A phenylalanine in a loop of the target, a cupin domain-containing protein annotated as an (S)-ureidoglycine aminohydrolase, marks a site formed mostly by strands. The binder is a 121-residue nanobody. All structures and binding outcomes here are computed, and none is measured.

Target sequence: MIEHNVYFEGKVQSLGFNSDRGEATVGVCEPGTYTVPTDTEEHLTFLSGRGRVKLPDQDWKTINVGDTIVAPAGVEVIWEVAPGADACYFCLFR

Starting binder: EVQLVESGGGLVQPGGSLRLSCAASGRLSKNFSFGWFRQAPGKGRELVASINTSTGYTYYPDSVEGRFTISRDNAKRMVYLQMNSLRAEDTAVYYCAALEAINRRSIKDYWGQGTQVTVSS

Computed backbone of the complex, before any changes:
């Protein structure tokens, strides 16, 4: 069943689904900075927009469209979407 | 369900300090984070501090780094925000938030009602 998720008072929204590569979400995120805990390892790919990510004990990494970022299980990830446009992402869960 | 209650807001002079508290009740999984967000009039909510409960790692945006400190007391289920060197632009409603990984593809966010901080009036 397709699942609609709404976070941060609607600034982040996603659709959860069973893809041919496993469980996934596709989402849209307004400009802002968000803290997101992970359950399992996540492989997140930016499809549109500008952003950067901060993993535990690491400096910010810029996310280019088409780049995939791997977030470990059981951590907190800081996501930033730059002003000027919403971002769109695809996330695979491992 | 999880409930969050903020306290400690008030009126303070520029350069002053204030400590916010957030009492958390209810059931949370082991994999969650606490955050403090603020919302100035006419603006969206902005993250100003977060702490991960598993790693203890903290995050602050540049606008408050060196001035704000988040901390927690697990035994009392309390989260604190120490705010030093306050400025007029820090005036906002401050919200405590908890973010819980429910399952692999969902999180749940919980919010308090907010507490007003006013710097110089």
């Amino acid at each position: 069943m397709i699942e609609h998720n709404v976070y941060f008072e609607g600034k982040v929204q996603s659709l959860g689904f069973n893809s041919d590569r496993g469980e996934a979400t596709v989402g849209v995120c307004e400009p802002g900075t968000y803290t997101v805990p992970t359950d399992t390892e996540e492989h997140l790919t930016f499809l549109s927009g500008r952003g950067r990510v901060k993993l535990p004990d690491q400096d910010w990494k810029t996310i280019n469209v088409g780049d995939t970022i791997v977030a470990p299980a059981g951590v907190e990830v800081i996501w930033e979407v730059a002003p000027g446009a919403d971002a769109c992402y695809f996330c695979l869960f491992r | 369900e999880v409930q969050l209650v903020e306290s400690g807001g008030g009126l303070v002079q520029p350069g002053g300090s204030l400590r916010l508290s957030c009492a958390a009740s209810g059931r949370l999984s082991k994999n969650f984070s606490f955050g403090w967000f603020r919302q100035a009039p006419g603006k969206g909510r902005e993250l100003v501090a977060s702490i991960n409960t598993s790693t203890g790692y903290t995050y602050y945006p540049d606008s408050v780094e060196g001035r704000f400190t988040i901390s927690r007391d697990n035994a009392k289920r309390m989260v604190y925000l120490q705010m030093n060197s306050l400025r007029a632009e820090d005036t906002a409603v401050y919200y405590c938030a908890a973010l819980e990984a429910i399952n692999r593809r969902s999180i749940k966010d919980y919010w308090g009602q907010g507490t007003q901080v006013t710097v110089s009036s």

Numbering runs sequentially along each chain, not by an antibody scheme. The binder's framework residues F37 and W111 meet that phenylalanine, target F8, and its R45 forms a salt bridge with target E9. Edits always name binder residues, and each mutant is built on and compared with the current lead, initially the starting binder.

Y59I replaces a CDR2 tyrosine that lies against target T33, K54, W60 and I78. If this edit were made, binding would probably be severely compromised. No reliable complex is modelled. Isoleucine presumably lacks the reach and flat face needed to span this patch.

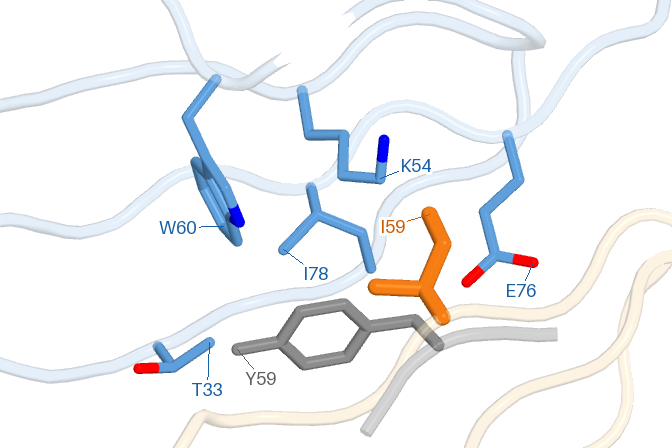
Y59I beside target T33, K54, W60, E76 and I78, with the old side chain gray, the new one orange and target residues blue. Throughout, dashed lines are the polar contacts of just the one model drawn; the text follows the consensus of the predictions, so the two can differ.

N31L+A101R+R104W+S106R alters CDR1 and CDR3. Binder N31 hydrogen-bonds to the target T38 backbone, A101 touches target P37 and D39, R104 pairs with target E23, and S106 hydrogen-bonds to target N5. Should the binder carry these edits, its affinity is predicted to fall. The pose shifts and L31 loses contact. R101 forms a salt bridge with target D39, W104 meets target F17, N18 and E23, and R106 reaches target E3. Binder F32 gains contacts, but F37 and R45 release target F8 and E9, a loss that may outweigh the gains.

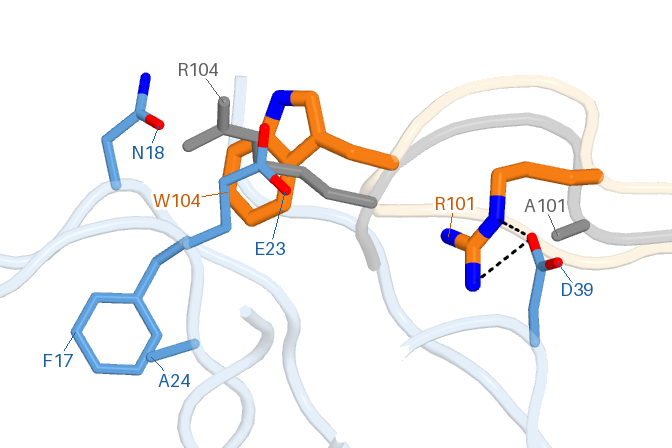
R104W and A101R near target F17, N18, E23 and D39, with the old binder laid onto the new pose.

S33K+E100I+N103I+D109G changes three residues that only graze the target, together with CDR3 D109, which hydrogen-bonds to the target F8 backbone. With these edits installed, the nanobody is expected to prove a far inferior binder. It finds no dependable placement. Losing that bond is a plausible cause, though no edit is isolated here.

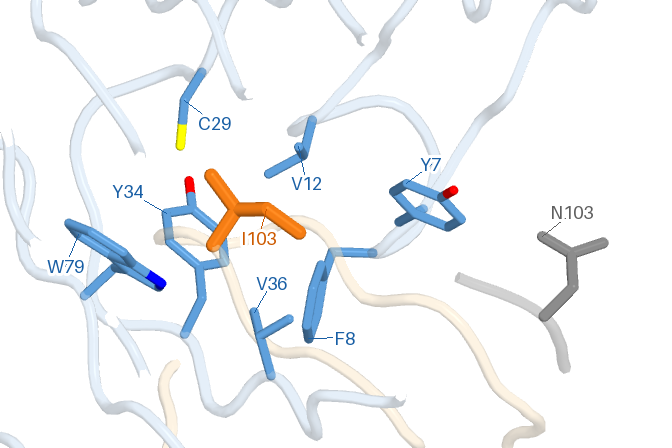
N103I laid onto the earlier pose, with target Y7, F8, V36 and neighbors.

L99D concerns a CDR3 leucine that rests against target F8, T35 and P37. If this edit is made, the binder is predicted to bind much worse. The model cannot settle on a complex, probably because a carboxylate would shed water against a largely nonpolar patch without a compensating partner.

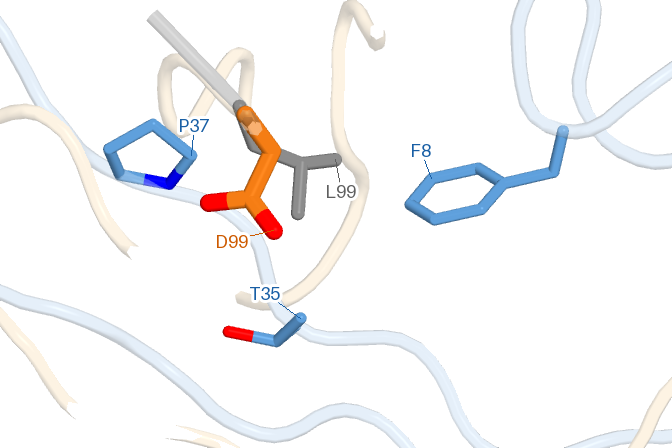
L99D laid onto the earlier pose, beside target F8, T35 and P37.

L99F gives the same position an aromatic ring. The result is likely a poorer binder than the current lead. F99 still touches target F8, T35 and P37, but binder R104 loses target F93. The ring may be too bulky, displacing the rest of CDR3.

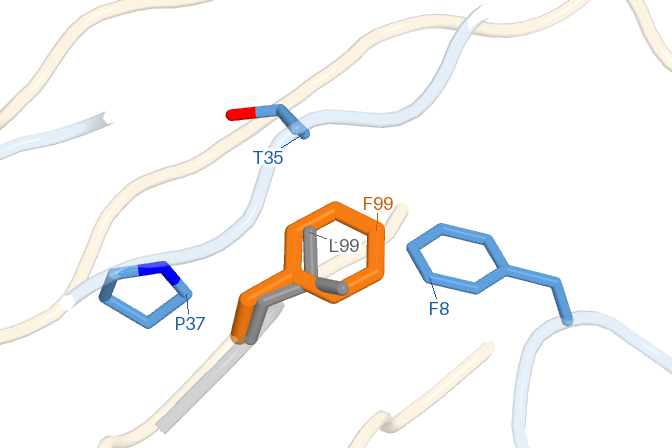
L99F beside target F8, T35 and P37.

D109T replaces the aspartate bonded to the target F8 backbone, this time alone. If it were made, binding would probably be greatly impaired. No trustworthy pose emerges. Threonine is shorter and uncharged, and may be unable to reproduce the carboxylate's hydrogen bond.

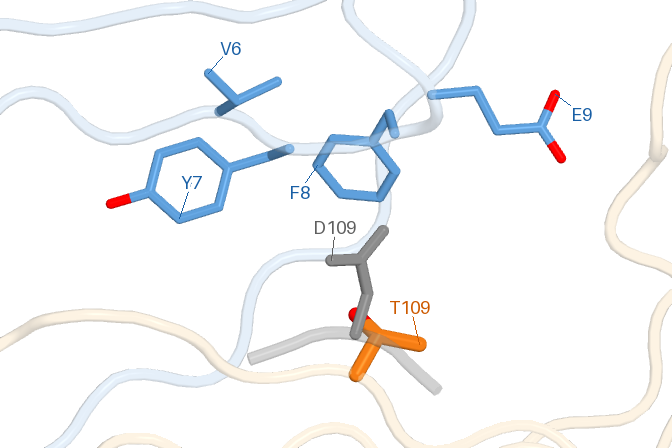
D109T beside target V6, Y7, F8 and E9.

L99I exchanges the leucine facing target F8, T35 and P37 for its isomer. Should the binder carry it, its affinity is expected to rise. I99 keeps the same partners, while binder I107 loses target P37, so the contacts do not explain the gain. Branching nearer the backbone may fit better or steady the loop. This mutant becomes the current lead.

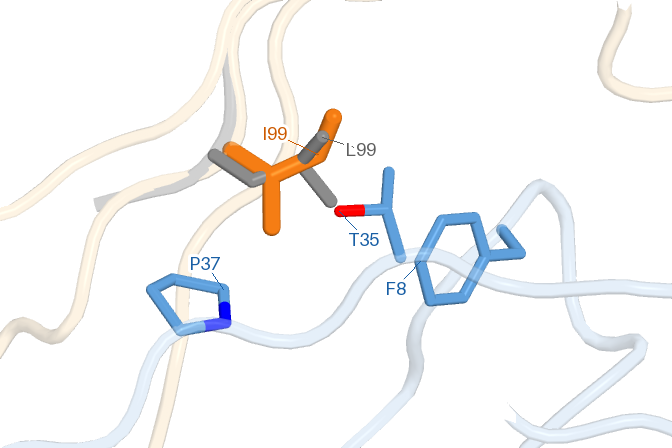
L99I beside target F8, T35 and P37.

I99E places glutamate where that isoleucine meets target F8, T35 and P37. With it installed, the nanobody is predicted to be a much weaker binder. No convincing complex forms in the model. Like aspartate, the longer acid appears ill-suited to this nonpolar surface.

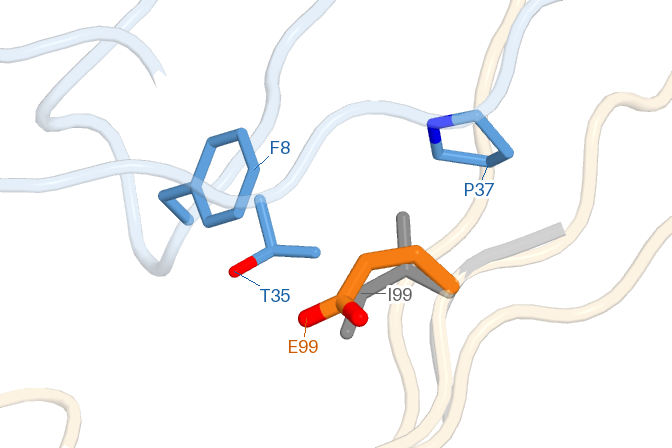
I99E beside target F8, T35 and P37.

S50K+N103S+S106Q+I107T spans CDR2 and CDR3. Binder S50 touches target T35 and hydrogen-bonds to E76, while N103 and S106 are now marginal. I107 bonds through its backbone to target Y7 and contacts Y7, F8 and V36. If these edits are made, the binder is expected to bind far worse. Its placement becomes uncertain. Crowding by lysine or the loss of isoleucine's nonpolar surface could be responsible.

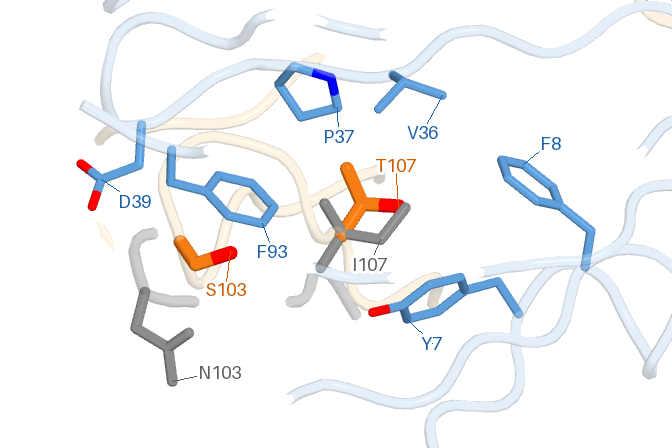
I107T and N103S laid onto the earlier pose, near target Y7, F8, V36 and D39.

N52Q lengthens a CDR2 amide that lies against target E76. This likely makes a poorer binder than the current lead. Q52 retains that contact and binder S33 gains one with E76, but binder T55 loses target V75 and I99 loses target T35. The extra length seems to disturb its neighbors without finding a new partner.

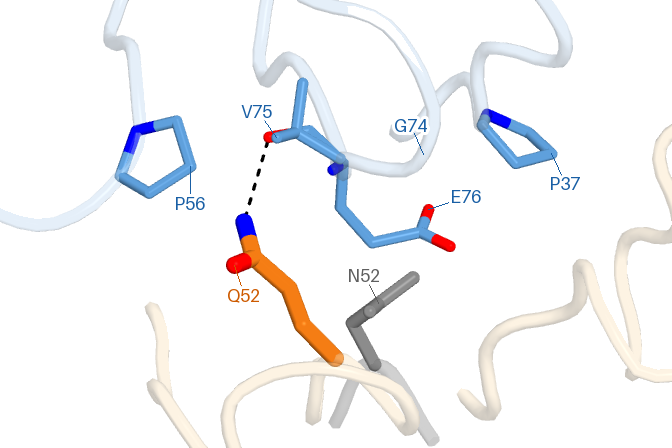
N52Q beside target P37, G74, V75 and E76.

F32L+S33E+N52Y+N103R touches all three CDRs. Binder F32 and N103 brush target P37 and D39, respectively. In the current lead S33 hydrogen-bonds to target E76, which N52 also contacts. If these edits were made, binding would probably suffer badly. No credible pose is obtained. Repulsion between the new glutamate and target E76 is one possible reason, but the edits cannot be separated.

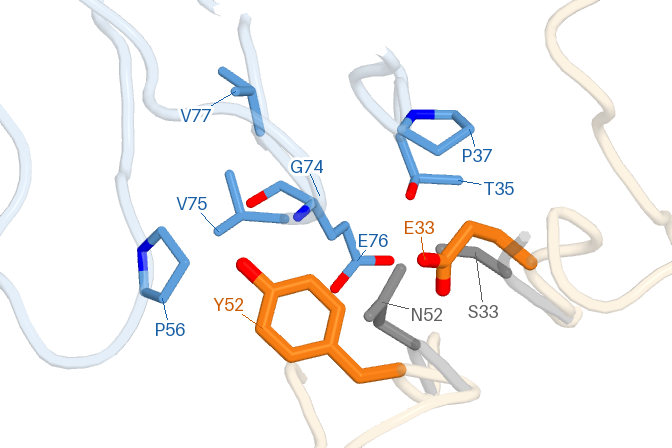
N52Y and S33E laid onto the earlier pose, near target T35, P37, V75 and E76.

N52F+E100D+N103G+R104P pairs another change beside target E76 with three in CDR3. Binder E100 and N103 make only glancing contact. R104 forms a salt bridge with target E23, touches T40 and F93, and hydrogen-bonds to D39 and R94. Should the binder carry this set, its affinity is predicted to rise. F52 covers target P37, G74, V75 and E76, D100 and G103 remain peripheral, and P104 keeps only target T40. Binder S33 gains a hydrogen bond to target T35, while N31 loses its bond to target T38. Broader aromatic packing, or a loop reshaped by glycine and proline, may offset the lost polar contacts, though no single edit can be credited. All four pass into the current lead.

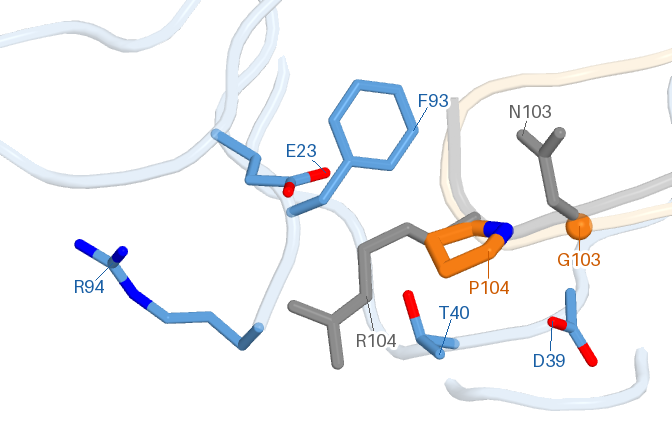
R104P and N103G near target E23, D39, T40, F93 and R94.

S54A+I99P+D100Y+R105N alters the peripheral S54 and D100, the I99 facing target F8, T35 and P37, and CDR3 R105. This arginine pairs with target E3, lies along G16, F17 and F93, and hydrogen-bonds to the F17 backbone. With these edits installed, the nanobody is expected to be a far inferior binder. The complex is no longer modelled with confidence. Asparagine lacks arginine's reach and charge, and proline could distort CDR3, so either may contribute.

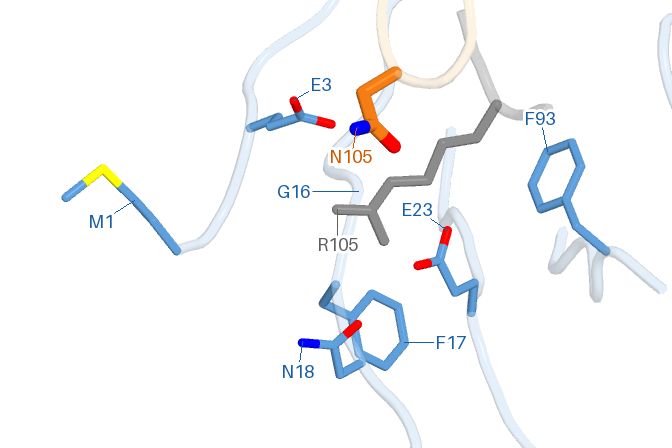
R105N laid onto the earlier pose, near target E3, G16, F17 and F93.

S33T adds a methyl group to the CDR1 serine that hydrogen-bonds to target T35 and E76. If it is made, the binder is predicted to bind about equally well. The threonine lies against target T35 without either bond, while binder Y57 loses target D57 and I99 loses target T35. New packing may roughly balance these losses. The edit is not retained.

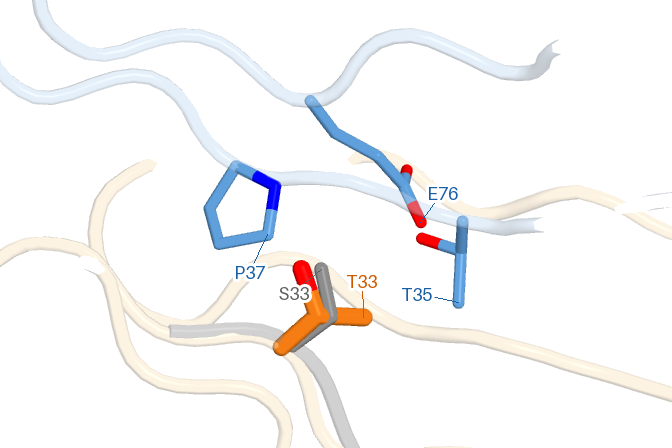
S33T beside target T35, P37 and E76.

I102L changes a CDR3 residue with no persistent target contact. The mutant is likely on par with the current lead. L102 also stays clear of the target, which probably explains the tolerance, although binder S33 loses its bond to target T35 and Y59 loses target T33. The current lead is unchanged.

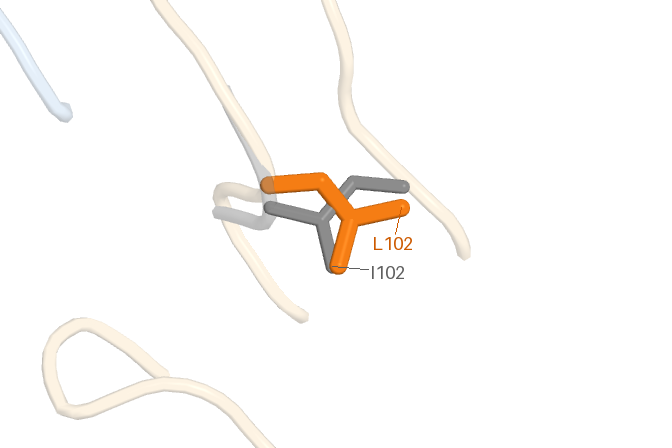
I102L, with no target residue close enough to be drawn.

I51S shrinks a CDR2 residue that only skims target E76. If it were made, binding would probably be little affected. The serine is equally marginal, suggesting that this side chain contributes little to the interface. The isoleucine stays.

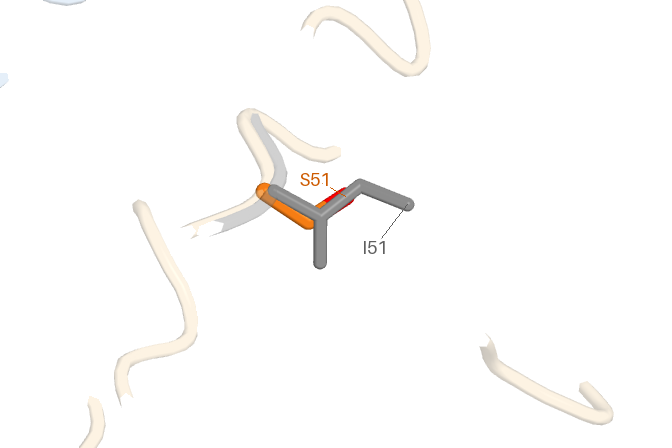
I51S, with no target residue close enough to be drawn.

F32V trims a CDR1 ring that lightly brushes target P37. Should the binder carry it, its affinity is expected to rise. V32 has no lasting target contact. Binder S33 gains packing against target E76 but loses its bond to target T35, S50 also loses T35, and Y59 loses target T33. These changes do not explain the gain, which may be an indirect effect on CDR1 shape. This mutant becomes the current lead.

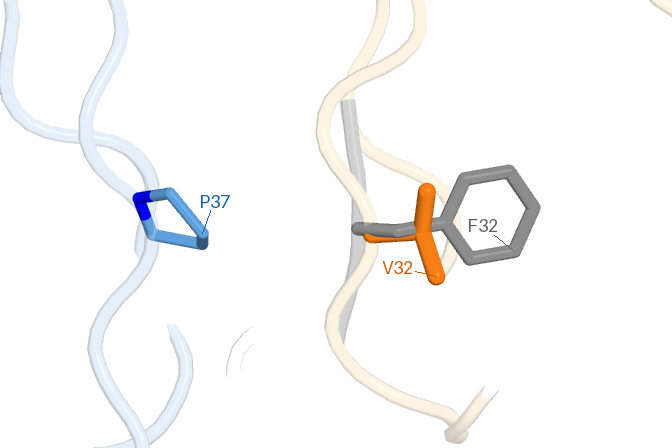
F32V beside target P37.

The best design overall carries F32V+N52F+L99I+E100D+N103G+R104P. It is predicted to bind far better than the starting binder, through a confidently modelled interface.

Final binder: EVQLVESGGGLVQPGGSLRLSCAASGRLSKNVSFGWFRQAPGKGRELVASIFTSTGYTYYPDSVEGRFTISRDNAKRMVYLQMNSLRAEDTAVYYCAAIDAIGPRSIKDYWGQGTQVTVSS

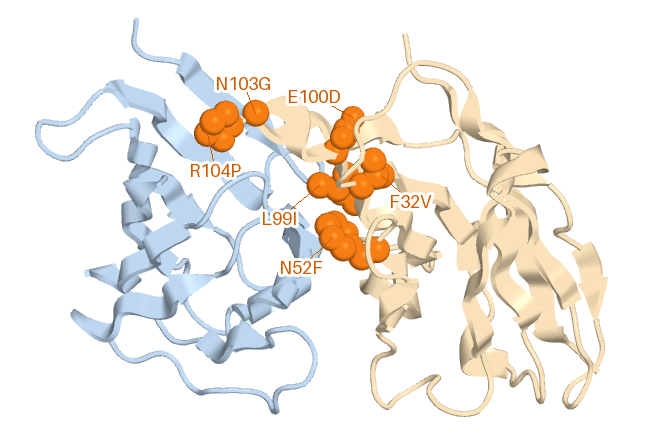
The final complex, with the target pale blue, the binder pale orange and side chains that differ from the start as orange spheres.

For this target, the predictions favor a medium-sized aliphatic residue at binder position 99, against target F8 and P37, with isoleucine ahead of leucine. They favor keeping binder Y59 over target K54, W60 and I78, and binder D109 at the target F8 backbone. The framework contacts with target F8 and E9, the pairing of binder R105 with target E3, and small hydroxyl residues at binder 33 and 50 near target E76 all persist, though their individual importance is less certain. Binder F52 across target P37 and G74 to E76 is favored as part of a set with D100, G103 and P104, which dispenses with the salt bridge to target E23. Valine is preferred to phenylalanine at binder 32, and positions 51 and 102 tolerate the changes tried. The predictions argue against acids or phenylalanine at binder 99, isoleucine at 59, threonine at 109 and glutamine at 52.